# Nanobody design against a Chlorophyta PH domain-containing protein

The target is a PH domain-containing protein from Chlorophyta.

Target sequence: MLNSIFGTVRQAAGDTAYWEKPERCGWLMKQGEYIKTWRRRWFVLKDGKIFWFKFDRVTRDSEPRGVIDVGKCLSVKGAEETINKPHSFEIAMPGGSQFFIADEEKDKEDWINAVGRAIVRHSRSLLDHDVQDYQS

Starting nanobody: EVQLVESGGGLVQPGRSLTLSCAASGFTVSDFAMGWYRQAPGKQRELVAAILGGRIDYADSVKGRFTISRDNAKNSIYLQMNSLRPEDTALYYCAAKEGIENKLYWGQGTQVTVSS

Folding the sequences together gives this model.
Amino acid sequence: MLNSIFGTVRQAAGDTAYWEKPERCGWLMKQGEYIKTWRRRWFVLKDGKIFWFKFDRVTRDSEPRGVIDVGKCLSVKGAEETINKPHSFEIAMPGGSQFFIADEEKDKEDWINAVGRAIVRHSRSLLDHDVQDYQS
Amino acid sequence: EVQLVESGGGLVQPGRSLTLSCAASGFTVSDFAMGWYRQAPGKQRELVAAILGGRIDYADSVKGRFTISRDNAKNSIYLQMNSLRPEDTALYYCAAKEGIENKLYWGQGTQVTVSS
């Protein structure tokens, strides 16, 4: 199908109300997947998905810049040794890792824990779920 | 800085052919999902053709007539449009998507007009 390559240009508001009662939200730096610049985004974790936005005033009408289905993620862990950046972590996905930098070490640890719990909660099978707990 | 520049549009008679080009800079076209959209006056912009890695797909209305291709050496994609019809008249846009980012990058578009 044509949309399987590009995806439908759609609101990410389908079945997740990311604008209310998030499990966690906050600013993180996220590295681009192919253009390796660091981009400051407001992140929202809710109902097994991580959304990010340009601004922290997220409403029903806000359009996410991206979404990660946490149930398809393999692991989350610290990445300071991998990318040589303090307060960094990675979320491993089948297509490759996504890298993030938190403002403080505690923020990094809290994000790793929150995402780690979400991976466990939203995994659908052992074949789709390789959970690695946060390691300190 | 991501930039997409379309060219090759023009006025052609029905049944003729036209090749559109899209030159990309600021990224490698083989890493991105690349595609062509078109927008006729008063209509919504619609995806016409897309390429990602070895996968290619087309809108039903252009299958068999249009061919998307990629030239990595020129960092460009193309749209070969054969057997053109008046309903293919539109502003054609090159589009690019980086991985899981929901943002599409757009060119300014190139006009294709099919008229007798």
């Amino acid at each position: 199908m044509l949309n399987s390559i590009f995806g439908t240009v759609r609101q990410a508001a389908g079945d997740t109300a990311y604008w209310e009662k998030p499990e966690r939200c906050g600013w993180l730096m996220k590295q681009g997947e192919y253009i390796k610049t660091w981009r400051r985004r407001w992140f929202v974790l809710k109902d097994g998905k991580i959304f990010w936005f340009k601004f922290d005033r997220v409403t029903r009408d806000s359009e996410p810049r991206g979404v990660i289905d946490v149930g398809k993620c393999l692991s989350v862990k610290g990445a300071e040794e991998t990318i040589n950046k303090p307060h960094s972590f990675e979320i491993a996905m089948p297509g490759g890792s996504q890298f993030f930098i938190a403002d403080e070490e505690k923020d990094k640890e809290d994000w790793i824990n929150a995402v780690g719990r979400a991976i466990v909660r939203h995994s659908r099978s052992l074949l789709d779920h390789d959970v690695q707990d946060y390691q300190s | 800085e991501v930039q997409l520049v379309e060219s090759g549009g023009g006025l052609v008679q029905p049944g003729r052919s036209l090749t559109l080009s899209c030159a990309a800079s600021g990224f490698t076209v083989s890493d991105f999902a690349m595609g062509w959209y078109r927008q006729a006056p008063g209509k919504q912009r619609e995806l016409v053709a897309a390429i990602l890695g070895g996968r290619i797909d087309y809108a039903d209305s252009v299958k068999g007539r249009f061919t998307i291709s990629r030239d990595n050496a020129k960092n460009s994609i193309y749209l070969q449009m054969n057997s053109l019809r008046p309903e293919d008249t539109a502003l054609y846009y090159c589009a690019a998507k980086e991985g899981i980012e929901n943002k599409l990058y757009w060119g300014q578009g190139t006009q294709v007009t099919v008229s007798s």

Every structure and binding outcome here comes from computation rather than experiment.

## The target's N-terminal helix and R65 strand

Trial 1 makes A59L/A95M. Binder A59 in CDR2 grazes target L2, and A95 in CDR3 rests against target F6. Carrying both changes, the binder is predicted to bind worse than the starting nanobody, which remains the working design. No reliable pose emerges. Larger side chains may crowd the helix, though either change could be responsible.

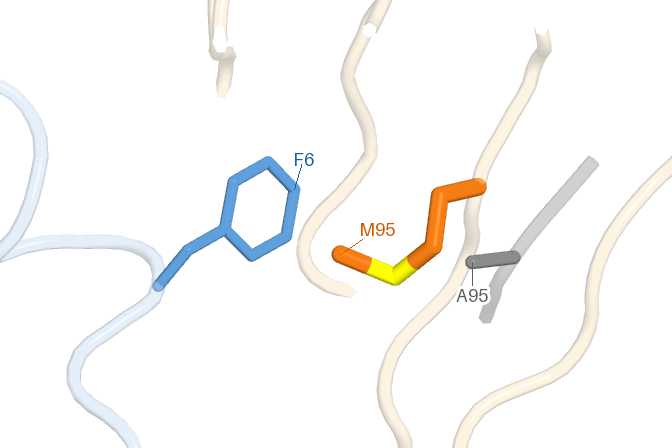
Binder change A95M beside target F6, with the old side chain in gray, the new one in orange and the target in blue. The close-ups each come from a single predicted structure, whose polar contacts are dashed; a bond that most other predictions lack is treated as absent in the text.

Trial 2 makes R55Q/N102S. Binder R55 in CDR2 hydrogen-bonds to target S4 and leans on I5, while N102 in CDR3 bonds to the backbone of target P64 and R65. Should both changes be made, recognition is expected to improve, and this becomes the working design.

The new residues make only light contact, Q55 with target L2 and S102 around target W52 and R65, but the pose shifts. Binder G26 gains a backbone hydrogen bond to target R65, and binder D31 leaves target Y34 to bond with T37 and R39. Releasing the old contacts may let CDR1 settle more favorably.

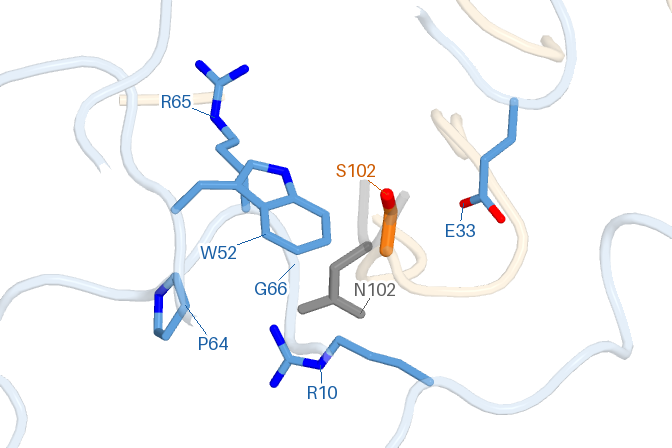
Binder change N102S among target R10, E33, W52, P64, R65 and G66.

Trial 3 makes Y105W in CDR3, where the tyrosine skims target P64 and R65. Predicted binding deteriorates versus the working design, so Y105 stays. The tryptophan lies against target E63 and R65, and binder E101 gains a salt bridge to target R10. These added contacts do not explain the decline.

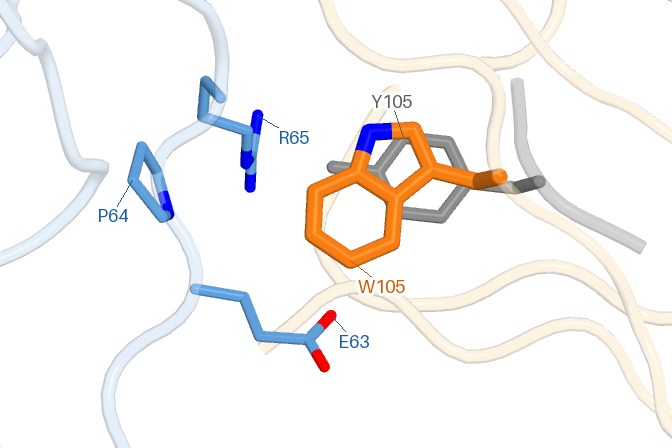
Binder change Y105W beside target E63, P64 and R65.

## The loops around target Y34 and R39

Trial 4 makes G26D/I100D. The backbone of binder G26 bonds to target R65. In CDR3, I100 sits against target Y34 and bonds through its backbone to E33 and Y34. With this pair, modelled binding is greatly impaired, and the pair is dropped. There is no dependable pose to show why, or to separate the effects of the two new charges.

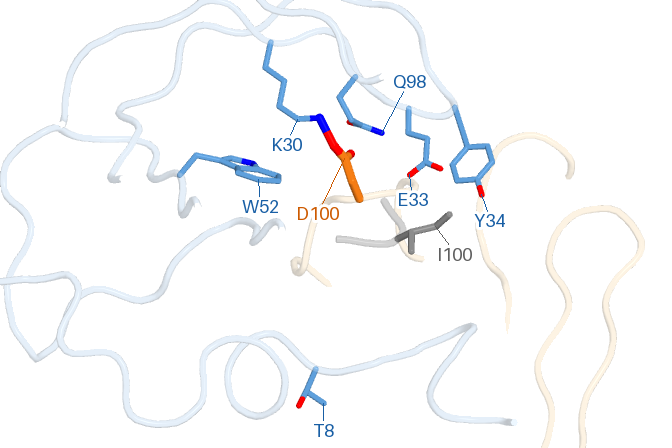
Binder change I100D with target T8, E33, Y34 and W52.

Trial 5 makes E98D/S102P/K103G in CDR3. Binder E98 forms salt bridges with target R39 and R41, S102 brushes the target's R65 strand, and K103 pairs with target E63 beside R10. If all three are made, recognition is predicted to deteriorate sharply, so none is kept. The pose is unresolved. A shorter acid might fall short of the arginines, and proline followed by glycine could reshape the loop.

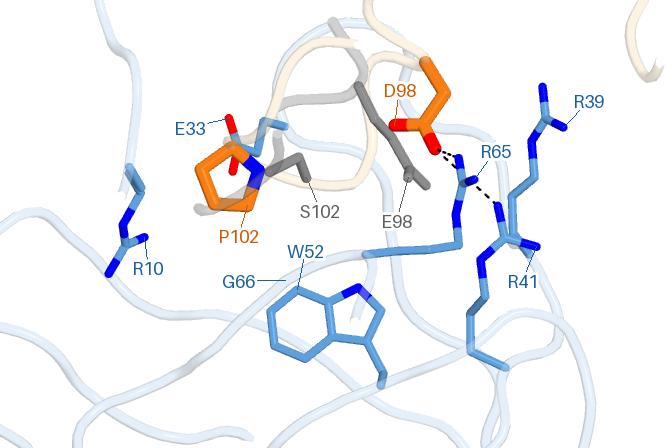
Binder changes E98D/S102P with target R39, R41, W52 and R65.

Trial 6 makes F32W/A33R in CDR1. Binder F32 lightly meets target I35 and R65, and A33 nestles against target F6 and Y34. Computed binding falls far below that of the working design, which stands. The variant cannot be placed reliably, but arginine is plausibly too long and polar for a spot beside two aromatic rings.

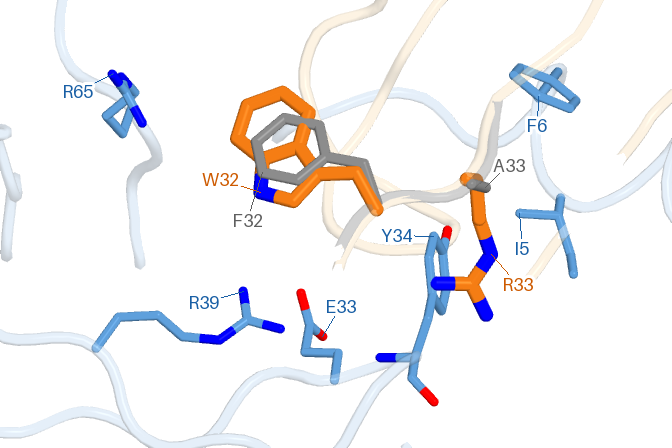
Binder changes F32W/A33R, laid onto the earlier design's pose, near target F6, Y34 and R65.

Trial 7 makes L52Y in CDR2, where leucine fits against target L2, Y34 and I35. Carrying tyrosine, the binder is predicted to be much impaired, and L52 stays. No convincing pose results. This hydrophobic patch probably suits a branched aliphatic side chain better than a longer, rigid ring with a hydroxyl.

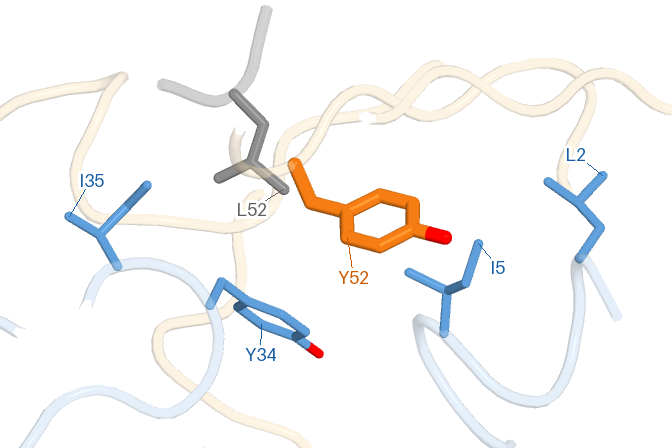
Binder change L52Y among target L2, I5, Y34 and I35.

Trial 8 makes F27W in CDR1, where phenylalanine only grazes target R65. Should it be made, recognition is expected to worsen greatly, so F27 remains. The pose is uncertain, and so faint a contact does not explain the loss. This position often supports the CDR1 fold in nanobodies, which a larger ring might disturb.

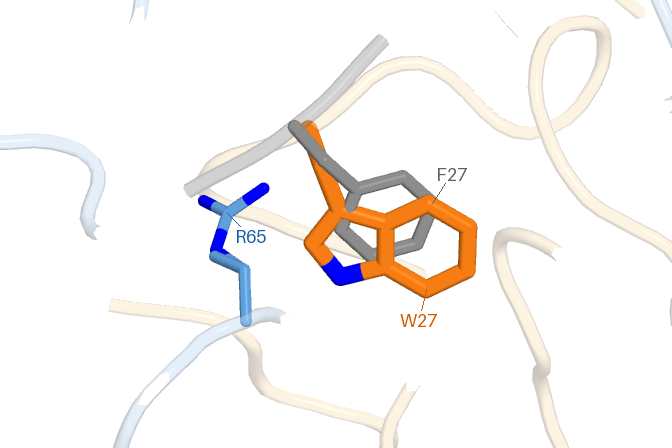
Binder change F27W beside target R65.

Trial 9 makes G35P/K97E. Binder G35 in CDR1 skims target F6. In CDR3, K97 runs along target F6, T8 and Y34 and hydrogen-bonds to the T8 backbone. Predicted binding drops steeply versus the working design, and both changes are discarded. No clear pose is found. Glutamate cannot donate lysine's hydrogen bond, and proline may distort the binder's strand, so either could matter.

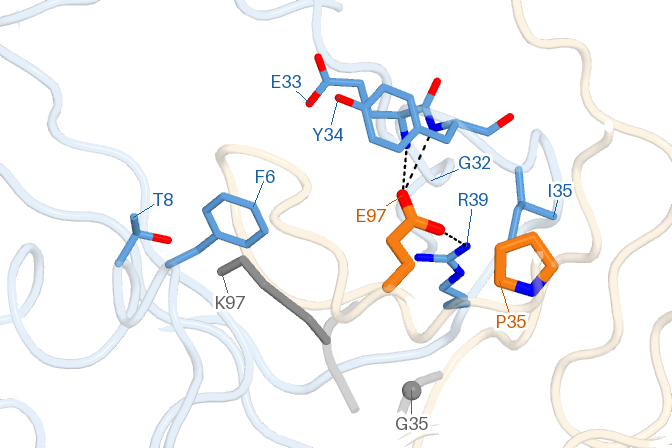
Binder changes G35P/K97E near target F6, T8, E33 and Y34.

## Target K54, R65 and the E33–Y34 loop

Trial 10 makes G26D/G54R/K103P. Binder G26 bonds through its backbone to target R65, G54 in CDR2 has no lasting target contact, and K103 touches target R10 and forms a salt bridge with E63. Carrying these changes, the binder improves in predicted binding and becomes the working design.

Binder D26 keeps the backbone bond and adds salt bridges to target K54 and R65. Binder P103 still touches target R10 but loses E63, and binder R54 has no steady partner. Elsewhere, binder D31 gains a salt bridge to target R39, and S102 bonds to the backbone of target R65. Charge pairing and a stiffer CDR3 may both contribute, although no change is isolated.

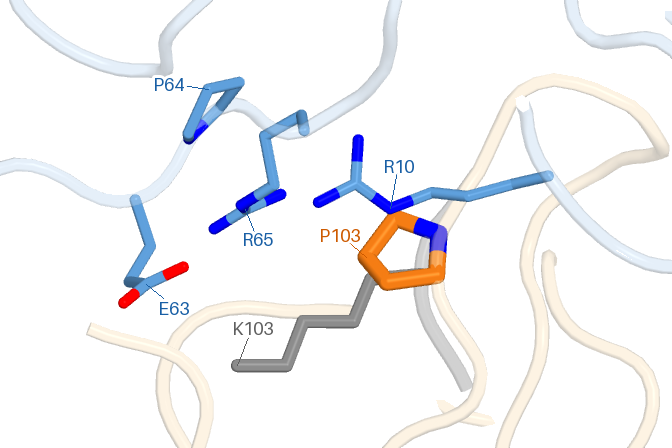
Binder change K103P with target R10, E63, P64 and R65.

Trial 11 makes D26G/I100F/P103G. Binder D26 pairs with target K54 and R65, I100 lies against target T8 and Y34, and P103 touches target R10. If these are made, modelled recognition deteriorates severely, and the working design stands.

Binder F100 reaches target E33, W52 and M93, but the glycines make only faint contacts. The salt bridges at position 26 disappear, as does the bond from binder D31 to target T37. The new aromatic packing apparently cannot offset lost charge pairs and a looser loop.

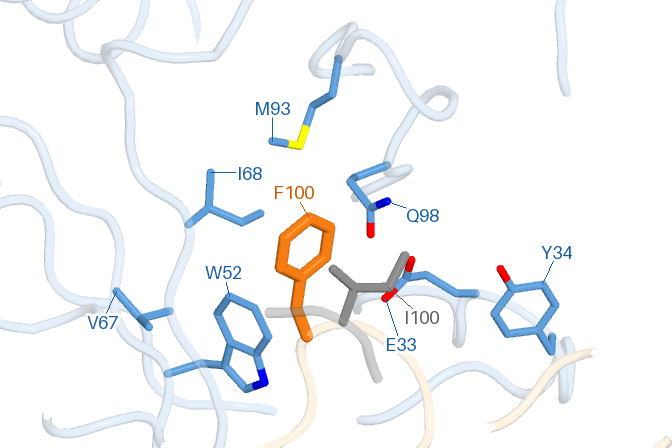
Binder change I100F among target E33, Y34, W52 and M93.

Trial 12 makes D26R/S30K/G99A. Binder D26 bridges target K54 and R65, S30 brushes target I35, and G99 skims target E33 and Y34. Computed binding is far poorer than for the working design, so nothing carries forward. No trustworthy pose emerges, but repulsion between the new arginine and the target's basic pair is a likely contributor.

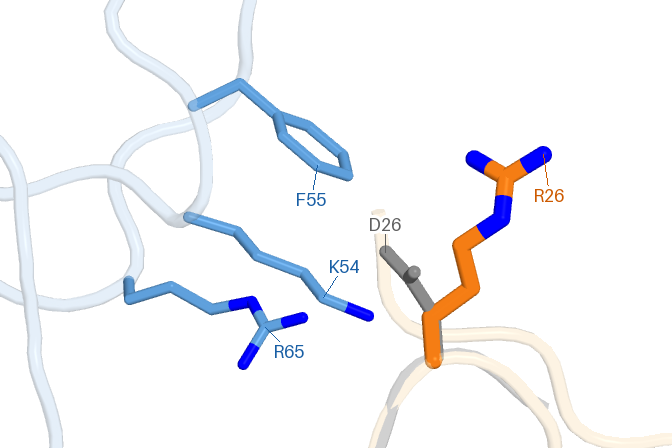
Binder change D26R, laid onto the earlier design's pose, beside target K54, F55 and R65.

Trial 13 makes I100D alone. The isoleucine rests on target T8 and Y34, with backbone bonds to E33 and Y34. Carrying aspartate, the binder is predicted to bind better, and the change joins the working design.

Binder D100 keeps those backbone bonds and adds a hydrogen bond to target Y34, while binder K97 gains packing against target I5 and Y34. The added polar bond probably helps. The same change fares badly alongside G26D in trial 4, a variant lacking only G54R/K103P, so one or both of those changes appear to let the two aspartates work together.

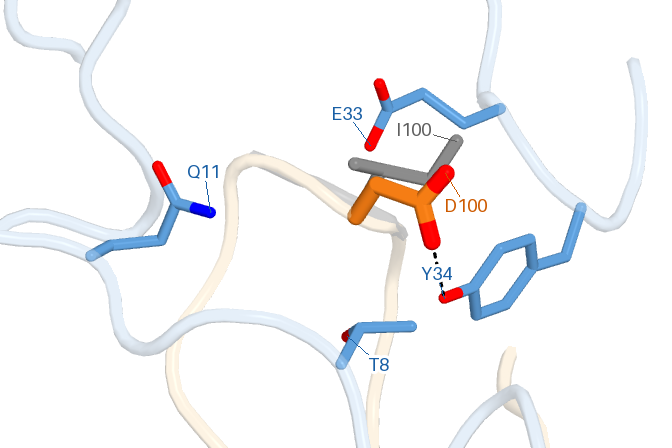
Binder change I100D with target T8, Q11, E33 and Y34.

## CDR3 along the target's R65–V67 strand

Trial 14 makes S102Y, where serine hydrogen-bonds to the backbone of target R65. Should it be made, recognition is expected to deteriorate greatly, so S102 stays. The variant has no reliable pose. Tyrosine likely carries its hydroxyl too far out to keep the bond, and its ring may not fit.

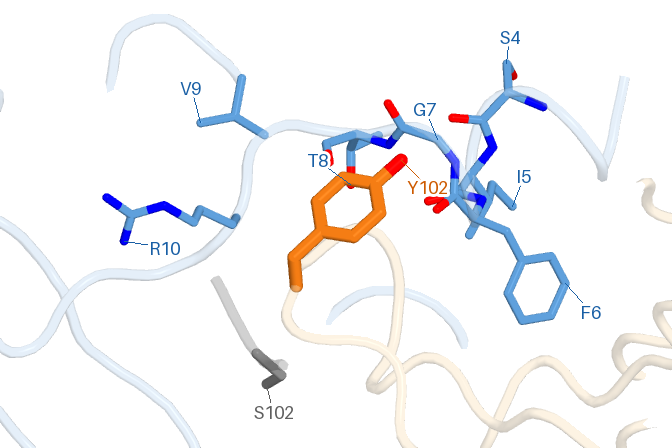
Binder change S102Y, laid onto the earlier design's pose, with target residues S4 through R10.

Trial 15 makes D57V/E101H/S102I. Binder D57 in CDR2 bonds to the backbone of target M1 and L2. Binder E101 lies against target W52 and the like-charged E33 and pairs backbones with V67, while binder S102 bonds to target R65. Predicted binding falls far behind the working design, which is retained. The pose is unresolved, but valine and isoleucine cannot form side-chain hydrogen bonds, which may explain part of the loss.

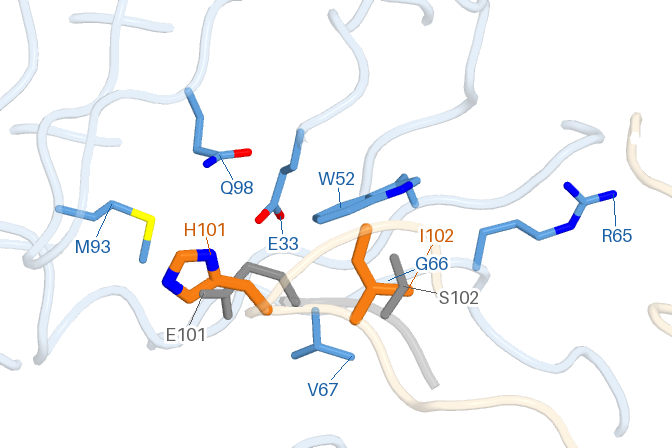
Binder changes E101H/S102I among target E33, W52, R65 and V67.

Trial 16 makes S30I/A95R/S102I. Binder S30 grazes target I35, A95 sits against target F6, and S102 holds the backbone of target R65. With these changes, modelled binding is heavily impaired, and none is adopted. No dependable pose is available. Arginine may crowd target F6, and isoleucine again removes the serine hydroxyl.

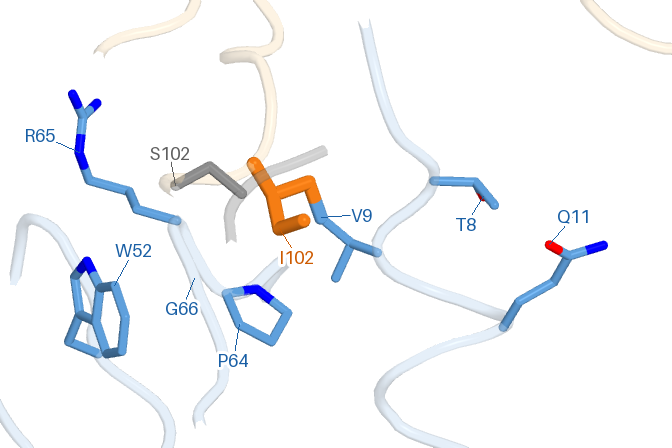
Binder change S102I near target T8, W52, P64 and R65.

## The whole interface

The best design comes from trial 13. It carries G26D/G54R/R55Q/I100D/N102S/K103P, has a confidently modelled interface, and is predicted to bind far better than the starting nanobody.

Final sequence: EVQLVESGGGLVQPGRSLTLSCAASDFTVSDFAMGWYRQAPGKQRELVAAILGRQIDYADSVKGRFTISRDNAKNSIYLQMNSLRPEDTALYYCAAKEGDESPLYWGQGTQVTVSS

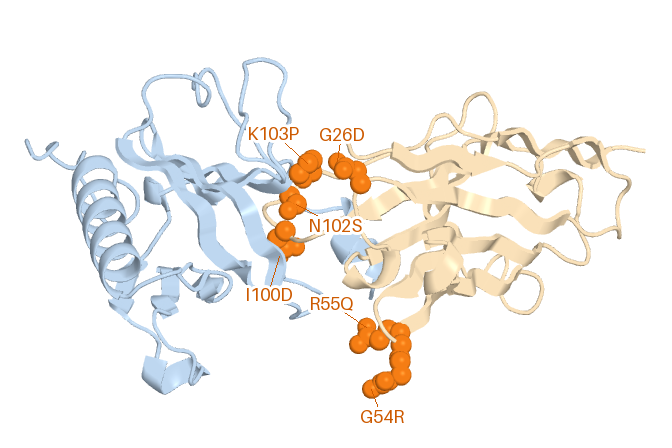
The final complex, with the target in pale blue, the binder in pale orange and side chains that differ from the start as orange spheres.

The predictions favor acidic binder residues facing the target's basic ones: D26 at target K54 and R65, D31 at target R39, and E98 at target R39 and R41. They also favor short hydrogen-bonding side chains, with D100 at target Y34 and S102 at the backbone of target R65. Binder D57 holds the target's N-terminus, and P103 may steady CDR3, though neither is tested alone.

Around target L2, F6 and Y34, the favored design keeps the binder's existing packing: small A33 and A95, aliphatic L52 and L104, aromatic Y37 and the long chain of K97. Single changes argue against larger aromatics at binder positions 27, 52, 102 and 105. Combined changes suggest, less firmly, avoiding arginine at 26, 33 or 95, proline at 35 or 102, an acid at 97 and glycine at 103.